The target was a bacterial cyclase, with the sequence: MQVTAKVTIQNATYEAWYDFFLSYADRRGNFVKNEKVEKISSNEAKVSFEIIDLEGLTELSASKEIIEKEAEMGVATEII

The starting antibody Fv, numbered sequentially along each chain, was: VH: QITLKESGPTLVKPTQTLTLTCTVSGFSLTDYYVHWIRQPPGKALEWLGVIFHPRFYMYNAAFMSRLTITKDNSKNQVVLTMNNMDPVDTATYYCARQRGNKWIFDYWGQGTLVTVSS VL: DIQMTQSPSSLSASVGDRVTITCKASQDIDDDLAWYQQKPGKAPKLLIYDADTRHTGVPDRFSGSGYGTDFTFTISSLQPEDIATYFCQQYKIWPLTFGQGTKLEIK

Co-folded model of the target and the binder:
């Protein structure tokens, strides 16, 4: 399933979010493929990818570390 | 025996909020994801949405502003809430089980007809 | 969103006839296409997935083919119990979308 997400960032810059996002690229690569990131603004990104392991992606997204970091940065993700 | 059953009101007035509950049996909501899908009379099925986790859900953009899906794994329930109902929302509402990583539906509830009228 | 267009909208056929229904996607969906049967007043039933693979318990007379944008669903020998609406679903690109259906009747 090919999806696109809009990422909004309220308490950090795009660059700080992108560094965080890249730090999980190896783990995310087990569950998605063909990932592309587009900077829309200093506080907005668009990410597209194909989901290949939905359960694994769900577990990663629900991990304590991801939740805490996203809360710190004010990150909200919406599938569009 | 795998079953899904939709329950809730069958008549709703315009502007009211619809709440439907899908109760499942024969499988765990930790192992399978349940979607909401509706069918207006004589028209194509419309996919509404799914919840995987409180922090990971997907809603059809056409309904995103007024749609909420929640689940309680311990109660075997997936709940659809749709605000500001309109007569065009009259449809049979189904819950359906996703077949693993293929986004297709191998088991469906019998459906519930929701009529929106004055 | 991917538009799924079925042809014909309705058809009548005799028991024993070969029936063919087509589904066209507005863009390439590889083989990520399913076919469902829906009898009046009932929930849909999954018949075919991955364009050509029968779901468990589906009779051999039901088959599918296609790749990319053009897909075909076939009933090799129509039976009385096959009276239903048939529709396709794509699952390549979010959001999931369905064809408008083909109503099949017996002459």
């Amino acid at each position: 399933m090919q999806v696109t997400a809009k990422v909004t960032i309220q308490n950090a810059t795009y660059e700080a979010w992108y560094d965080f996002f890249l730090s999980y690229a190896d783990r995310r690569g087990n569950f998605v493929k063909n990932e592309k990131v587009e900077k829309i603004s200093s506080n907005e990104a668009k990410v597209s990818f194909e989901i290949i392991d939905l359960e694994g992606l769900t577990e990663l997204s629900a991990s304590k570390e991801i939740i805490e970091k996203e809360a710190e940065m004010g990150v909200a993700t919406e599938i569009i | 025996q795998i079953t899904l059953k939709e329950s809730g009101p069958t008549l709703v007035k315009p502007t009211q909020t619809l709440t439907l509950t899908c109760t499942v049996s024969g499988f765990s909501l930790t192992d399978y994801y349940v979607h909401w899908i509706r069918q207006p009379p004589g028209k194509a099925l419309e996919w509404l949405g799914v919840i995987f986790h409180p922090r990971f859900y997907m809603y059809n953009a056409a309904f995103m502003s007024r749609l909420t899906i929640t689940k309680d794994n311990s109660k075997n329930q997936v709940v659809l809430t749709m605000n500001n109902m309109d007569p065009v929302d009259t449809a049979t509402y189904y819950c359906a089980r996703q077949r693993g990583n293929k986004w297709i539906f191998d088991y469906w509830g019998q459906g519930t007809l929701v009529t929106v009228s004055s | 969103d991917i538009q799924m267009t079925q042809s014909p909208s309705s058809l009548s056929a005799s028991v024993g006839d070969r029936v063919t229904i087509t589904c066209k996607a507005s863009q390439d969906i590889d083989d990520d296409l399913a076919w469902y049967q829906q009898k009046p007043g009932k929930a849909p039933k999954l018949l075919i997935y991955d364009a050509d693979t029968r779901h468990t318990g589906v009779p051999d007379r039901f088959s599918g083919s296609g790749y990319g944008t053009d897909f075909t669903f076939t009933i090799s020998s129509l039976q009385p119990e096959d009276i239903a609406t048939y529709f396709c679903q794509q699952y390549k690109i979010w959001p999931l979308t369905f064809g408008q259906g083909t109503k099949l009747e017996i002459k």

All structures and effects described here were computed predictions, and none was confirmed by experiment.

The first design combined heavy-chain Asn101Met with light-chain Ile93Tyr. Asn101 had hydrogen-bonded to the backbone of target Leu54, while Ile93 had only grazed target Met1 and Gln2. The pair was predicted to weaken binding, leaving the starting antibody as the incumbent. Met101 lay against target Asp53 and Tyr93 against target Gln2. A long, nonpolar methionine may have suited that acidic neighbor less well than a short, polar side chain.

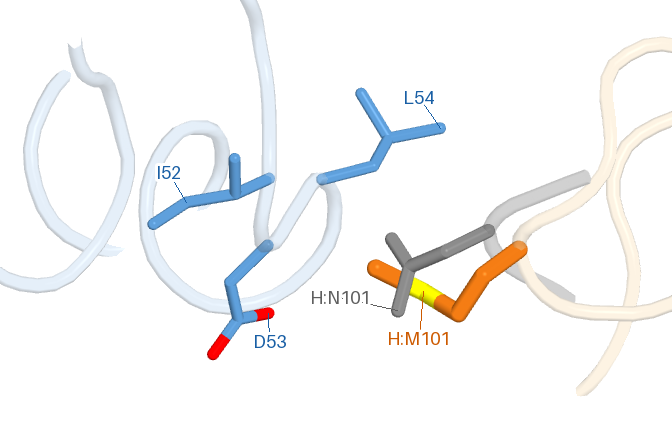
Heavy-chain Asn101Met beside target Ile52, Asp53 and Leu54, with the old side chain gray, the new one orange and target residues blue. Here and below, any dashes link polar atoms that lie close in one sampled model; the discussion ignores those that don't recur across predictions.

Heavy-chain Phe56Met and Asn101Lys replaced, respectively, a ring resting on target Leu54, Leu57 and Thr58 and the amide bonded to the Leu54 backbone. They were predicted to weaken binding greatly. Met56 no longer reached Leu54, and Lys101 found no stable partner, although heavy-chain His53 gained contact with Thr58. A flexible methionine probably covered this helix less fully than a broad ring, but the two effects were not separated.

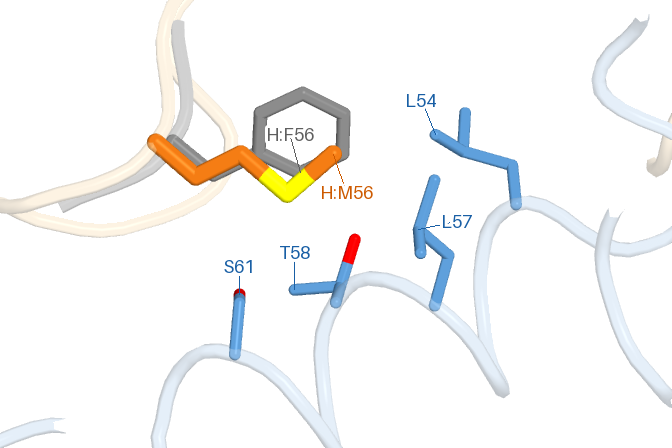
Heavy-chain Phe56Met with target Leu54, Leu57, Thr58 and Ser61.

The next design carried heavy-chain Phe52Asn and His53Leu with light-chain Ile93Leu. On the target, Phe52 had touched Leu54 and Thr58, His53 had met Ala62, and Ile93 had brushed Met1 and Gln2. Predicted binding weakened sharply. The antibody could not be placed reliably, so no new contacts could be assigned; losing aromatic cover over Leu54 was one plausible cause.

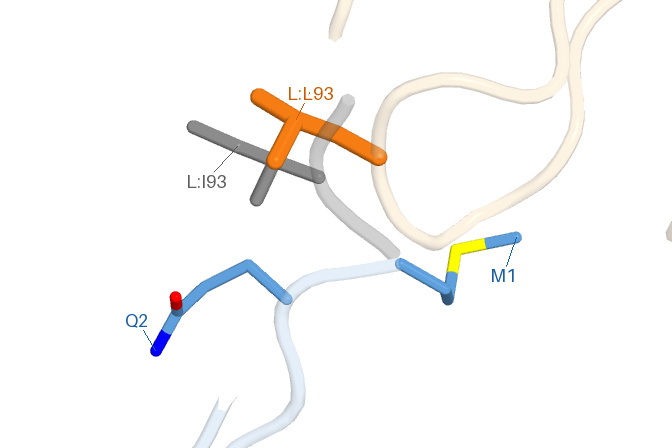
Light-chain Ile93Leu near target Met1 and Gln2.

Heavy-chain Thr30Lys, Phe52Leu and Phe56His changed a residue without lasting target contact and both phenylalanines lying over target Leu54 and Thr58. Together they were predicted to weaken binding severely. The arrangement of the complex was uncertain, but a smaller leucine and a more polar histidine may have matched the helix's nonpolar surface poorly.

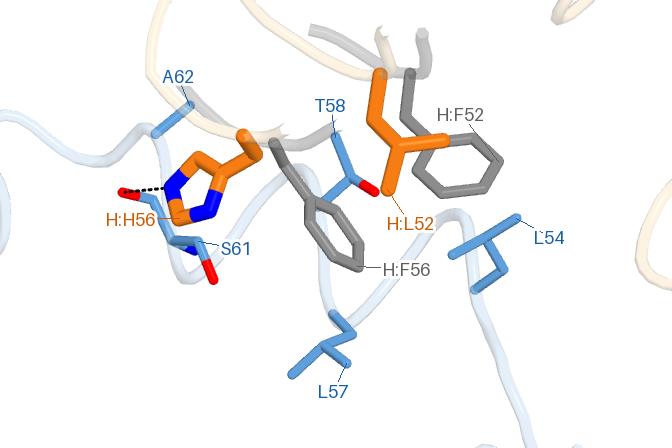
Heavy-chain Phe56His and Phe52Leu with target Leu54, Leu57, Thr58, Ser61 and Ala62.

Another design joined heavy-chain Thr30Val, Tyr33Gln and Phe52Trp. Thr30 had no steady partner, whereas Tyr33 and Phe52 had both pressed on target Leu54, the latter also on Thr58. The prediction was a large weakening of binding. Again no dependable complex emerged. Removing one ring and enlarging another could have spoiled the fit around Leu54.

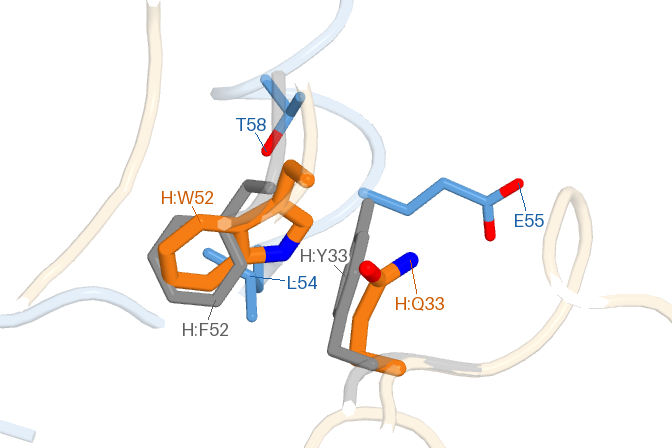
Heavy-chain Phe52Trp and Tyr33Gln beside target Leu54, Glu55 and Thr58.

Heavy-chain His53Asn and Ile104Tyr were then combined with light-chain Trp94Ser. His53 had touched target Ala62, and Ile104 had made no stable contact. Trp94 had covered target Met1, Val3, Ile79 and Ile80 and shared a backbone hydrogen bond with target Gln2. This design was predicted to strengthen binding and became the incumbent.

Asn53 rested on target Thr58 and hydrogen-bonded to its backbone and to target Ser61, while Tyr104 remained unengaged. Ser94 kept the Met1 contact and the Gln2 bond, and heavy-chain Met58 picked up Val3. The amide's bonds to the helix may have outweighed the lost tryptophan surface, although no substitution was tested alone.

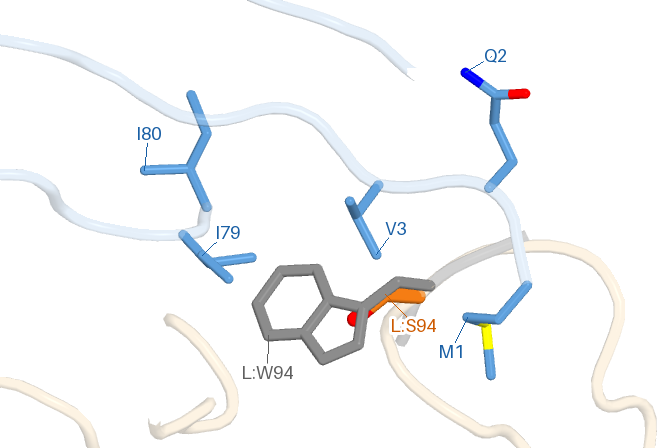
Light-chain Trp94Ser among target Met1, Gln2, Val3, Ile79 and Ile80.

On that background came heavy-chain Arg55Gly and Tyr57Val with light-chain Lys92Glu. Arg55 had leaned on target Ile67, Tyr57 had skimmed target Ile79, and Lys92 had paired its backbone with that of target Gln2. Binding was predicted to weaken greatly. Glu92 preserved the backbone bond, but Gly55 and Val57 made no steady contact, and heavy-chain Asn101 lost its bond to target Leu54. Glycine, lacking a side chain, may have both uncovered Ile67 and loosened the loop.

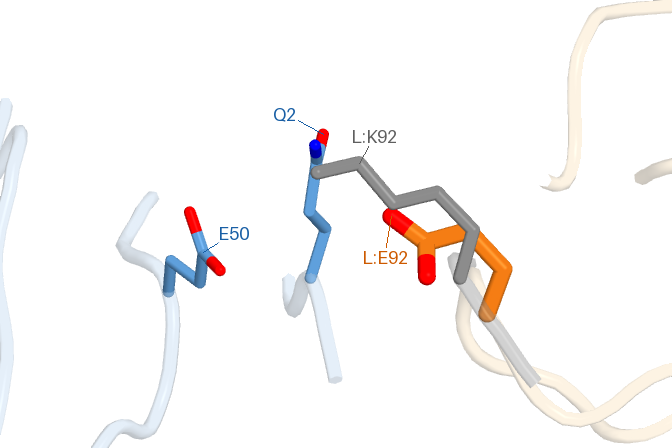
Light-chain Lys92Glu near target Gln2 and Glu50.

Heavy-chain Arg55Ser and light-chain Ser94Thr altered the arginine against target Ile67 and the serine holding target Met1 and Gln2. They were predicted to weaken binding substantially. Both new residues kept those contacts, and heavy-chain Phe56 gained target Ser61. However, heavy-chain Asn101 lost its bond to target Leu54, heavy-chain Trp103 left the same leucine, and light-chain Leu96 left Met1. These scattered losses suggested a shift in how the antibody sat.

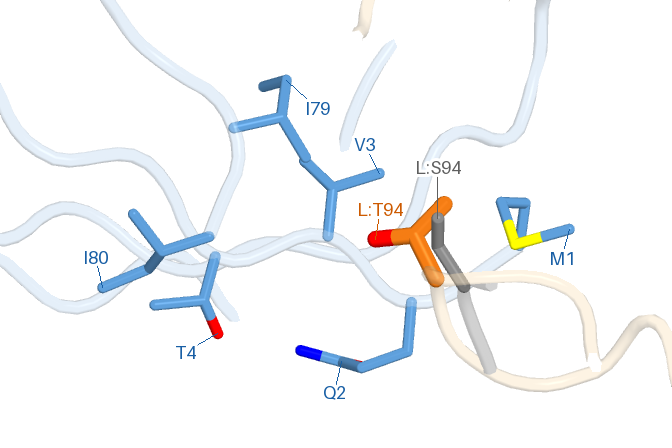
Light-chain Ser94Thr with target Met1 through Thr4, Ile79 and Ile80.

Heavy-chain Asp31Asn, with light-chain Asp32Glu and His55Glu, changed residues that had no persistent target contact. The combination was predicted to weaken binding. Asn31 lightly touched target Glu55, light-chain Glu55 stayed unengaged, and heavy-chain Phe52 lost target Thr58. The longer Glu32 brought its negative charge near target Glu50, making repulsion a likely contributor.

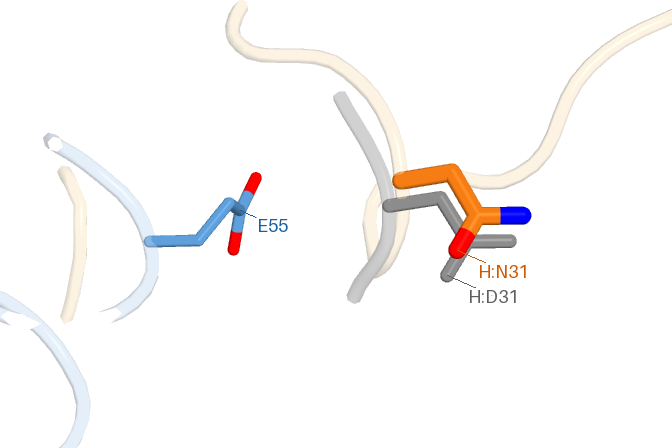
Heavy-chain Asp31Asn beside target Glu55.

The following design carried heavy-chain Arg99Leu and Asn101Asp with light-chain Lys92Ala. Arg99 had lacked a stable partner, while Asn101 and Lys92 had bonded to the target backbone at Leu54 and Gln2, respectively. Predicted binding was essentially unchanged, and the incumbent stayed. Leu99 remained out of contact, and Ala92 kept the backbone bond, which needed no lysine side chain. Asp101 lost its bond and approached the like charge of target Asp53; the contacts did not explain why this was tolerated.

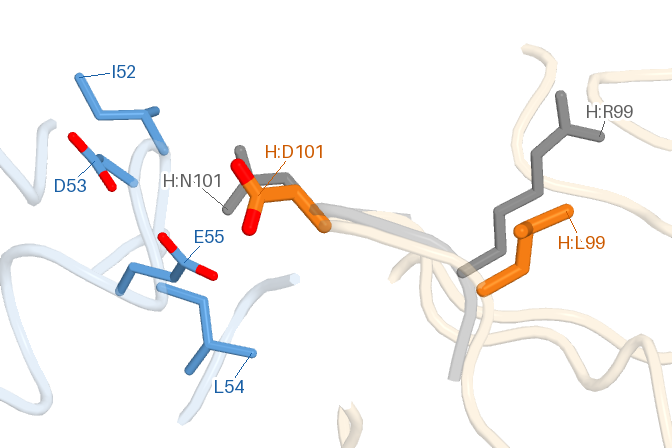
Heavy-chain Asn101Asp and Arg99Leu with target Ile52 through Glu55.

Heavy-chain Tyr33Phe and Tyr57Arg replaced one tyrosine lying against target Leu54 and another grazing target Ile79. They were predicted to leave binding about the same and were not retained. Both contacts persisted, suggesting that position 33 relied on its ring more than its hydroxyl and that position 57 needed no ring.

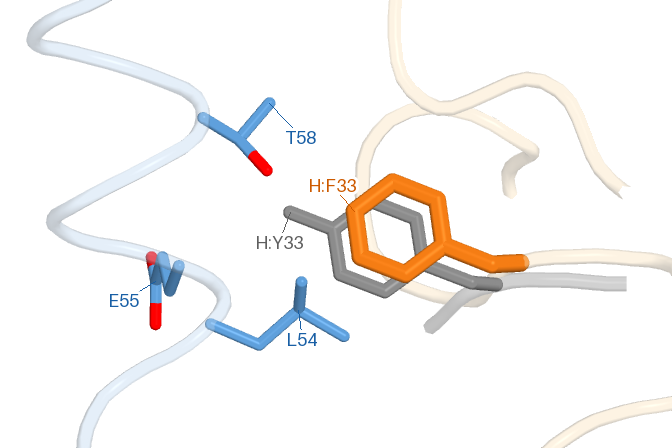
Heavy-chain Tyr33Phe near target Leu54, Glu55 and Thr58.

Heavy-chain Trp103Ser was tested with light-chain Tyr91Phe and Lys92Tyr. Trp103 had spanned target Met1, Ile51 and Leu54, Tyr91 had brushed Met1, and Lys92 had bonded to the backbone of target Gln2. Weaker binding was predicted. Ser103 made no lasting contact, whereas Phe91 settled on Met1 and Tyr92 lay against Gln2, keeping its bond. Heavy-chain Met58 exchanged target Val3 for Met1, heavy-chain Asn101 moved its bond to Ile51 while resting on Leu54, and light-chain Ser94 lost its Gln2 bond. This rearrangement apparently failed to replace the tryptophan's broad nonpolar surface.

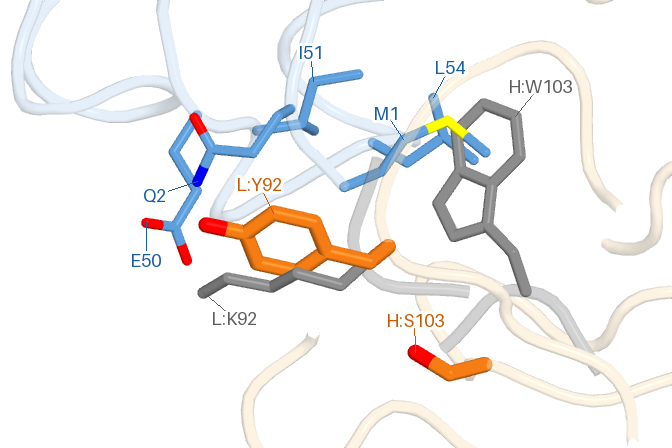
Light-chain Lys92Tyr and heavy-chain Trp103Ser with target Met1, Gln2, Glu50, Ile51 and Leu54.

Next, heavy-chain Phe52Trp accompanied light-chain Tyr91Gly and Ile93Leu. In the incumbent, Phe52 touched target Leu54 and Thr58, Tyr91 skimmed target Met1, and Ile93 rested on target Gln2. The design was predicted to weaken binding sharply. Gly91 and Leu93 made similar contacts, but Trp52 retained only Leu54. Heavy-chain Met58 lost target Val3 and light-chain Ser94 lost its Gln2 bond, while heavy-chain Asn101 gained target Asp53. The larger ring may have fitted poorly, or glycine may have destabilized the light-chain loop.

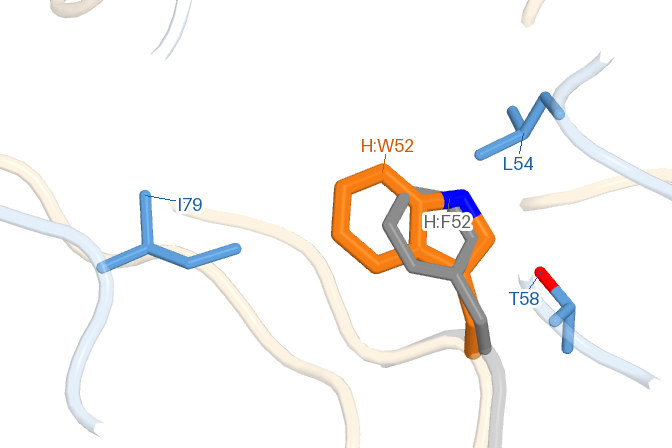
Heavy-chain Phe52Trp beside target Leu54, Thr58 and Ile79.

Light-chain Ile93Val, Ser94Tyr and Leu96Val changed the loop facing the target's N-terminus, where Ile93 had contacted Gln2, Leu96 had contacted Met1, and Ser94 had held both. Binding was predicted to weaken greatly. Val93 and Tyr94 preserved their contacts, Tyr94 added target Ile79 and Ile80, and light-chain Lys92 formed a salt bridge with target Glu50. Yet Val96 scarcely reached Met1, and heavy-chain Trp103 lost target Leu54. That nonpolar packing probably mattered more than the additions.

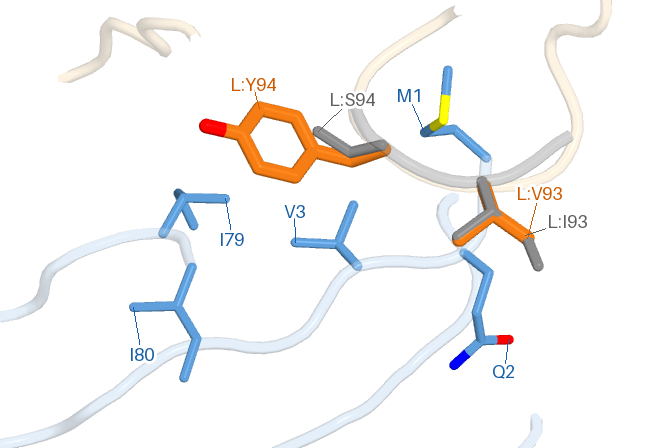
Light-chain Ser94Tyr and Ile93Val with target Met1, Gln2, Val3, Ile79 and Ile80.

Heavy-chain Tyr33His and Asn101Val were combined with light-chain Ile93Tyr. Tyr33 had pressed on target Leu54, Asn101 had bonded to its backbone, and Ile93 had touched target Gln2. These substitutions were predicted to weaken binding severely. His33 traded Leu54 for a hydrogen bond to target Glu55, Val101 had no stable partner, and Tyr93 stayed on Gln2. The new polar bond seemingly could not offset a looser hold on Leu54.

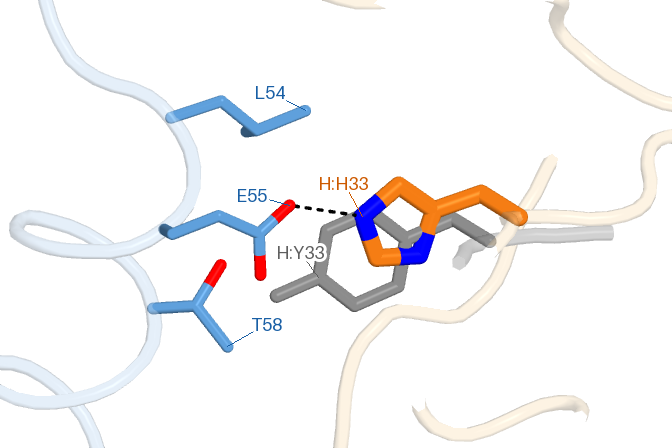
Heavy-chain Tyr33His near target Leu54, Glu55 and Thr58.

Heavy-chain Leu29Asp, Tyr57Lys and Gly100Thr involved peripheral residues, of which only Tyr57 had even grazed the target, at Ile79. They were predicted to strengthen binding, and all three entered the incumbent. Asp29 remained unengaged, Lys57 still grazed Ile79, and Thr100 lightly touched target Leu54 and Glu55. Elsewhere in the heavy chain, Tyr59 gained a backbone-to-backbone hydrogen bond with Ile79, although Asp31 neared the like charge of Glu55 and Phe52 lost target Thr58. The benefit was probably indirect, through a loop adjustment that allowed pairing with the target strand.

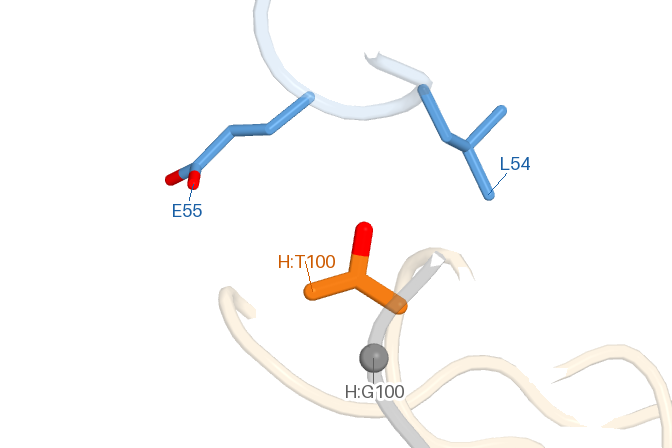
Heavy-chain Gly100Thr beside target Leu54 and Glu55.

Light-chain Ser94Tyr and Leu96Glu replaced two residues resting on target Met1, the serine also bonding to target Gln2. The pair was predicted to weaken binding. Tyr94 kept that bond but left Met1 for target Val3, Ile79 and Ile80; Glu96 stayed on Met1, and light-chain Lys92 formed a salt bridge with target Glu50. In the heavy chain, Met58 lost Val3, Phe56 lost a contact with Ile79, and Tyr59 lost its backbone bond. Tyrosine may have competed with the heavy chain for this surface, while glutamate put a charge against a nonpolar side chain.

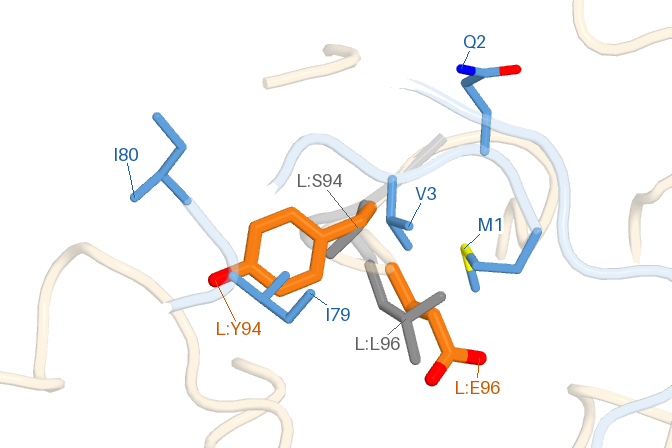
Light-chain Ser94Tyr and Leu96Glu among target Met1, Gln2, Val3, Ile79 and Ile80.

Heavy-chain Met58Ile was paired with light-chain Ile93Val. Met58 had touched target Val3 and Ile79, and Ile93 had touched target Gln2. This design was predicted to strengthen binding and replaced the incumbent. Ile58 lay against target Ile79 and Ile80, Val93 kept Gln2, and heavy-chain Phe52 regained target Thr58. The stiffer, branched isoleucine may have fitted the nonpolar strand more closely, though valine could also have contributed.

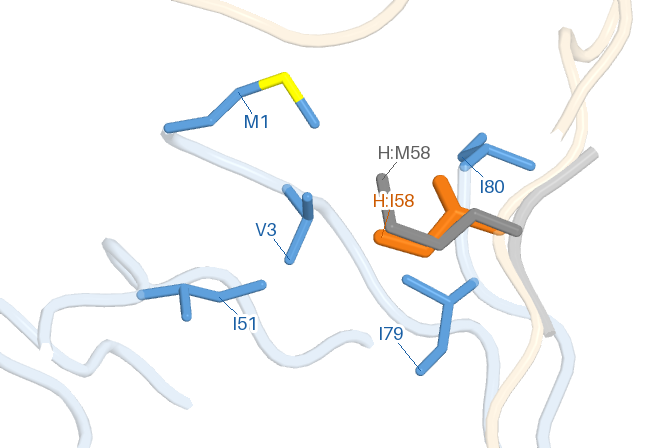
Heavy-chain Met58Ile with target Met1, Val3, Ile51, Ile79 and Ile80.

That design was the best overall and was predicted to bind far more strongly than the starting antibody, with a confidently modelled interface. It carried heavy-chain Leu29Asp, His53Asn, Tyr57Lys, Met58Ile, Gly100Thr and Ile104Tyr, together with light-chain Ile93Val and Trp94Ser.

Its sequence was: VH: QITLKESGPTLVKPTQTLTLTCTVSGFSDTDYYVHWIRQPPGKALEWLGVIFNPRFKIYNAAFMSRLTITKDNSKNQVVLTMNNMDPVDTATYYCARQRTNKWYFDYWGQGTLVTVSS VL: DIQMTQSPSSLSASVGDRVTITCKASQDIDDDLAWYQQKPGKAPKLLIYDADTRHTGVPDRFSGSGYGTDFTFTISSLQPEDIATYFCQQYKVSPLTFGQGTKLEIK

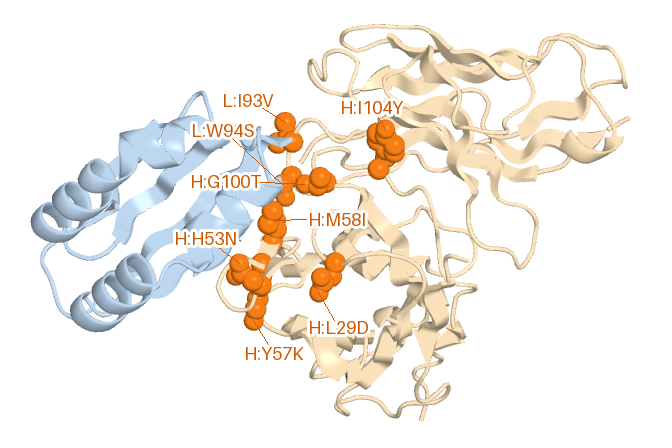
The whole final complex, with the target pale blue, the antibody pale orange and side chains differing from the start as orange spheres.

Because substitutions always came in groups, the preferences at single positions remained inferences. The predictions favored aromatic cover around target Leu54 from the heavy chain: tyrosine or phenylalanine at 33, phenylalanine at 52 and 56, and tryptophan at 103. Around this core they favored short, polar heavy-chain residues at 53 and 101, and heavy-chain Arg55, which in the best design lay on target Ile67 and formed a salt bridge with target Glu70. The target's terminal strands were held by backbone hydrogen bonds, at Gln2 from light-chain 92 and 94 and at Ile79 from heavy-chain 59. Beside these, the predictions preferred a small light-chain Ser94 and the aliphatic light-chain Leu96 and heavy-chain Ile58. They disfavored replacing the core rings with smaller or more polar groups, enlarging heavy-chain Phe52, shortening heavy-chain Arg55, adding bulk to light-chain Ser94, and bringing an acidic side chain near target Glu50.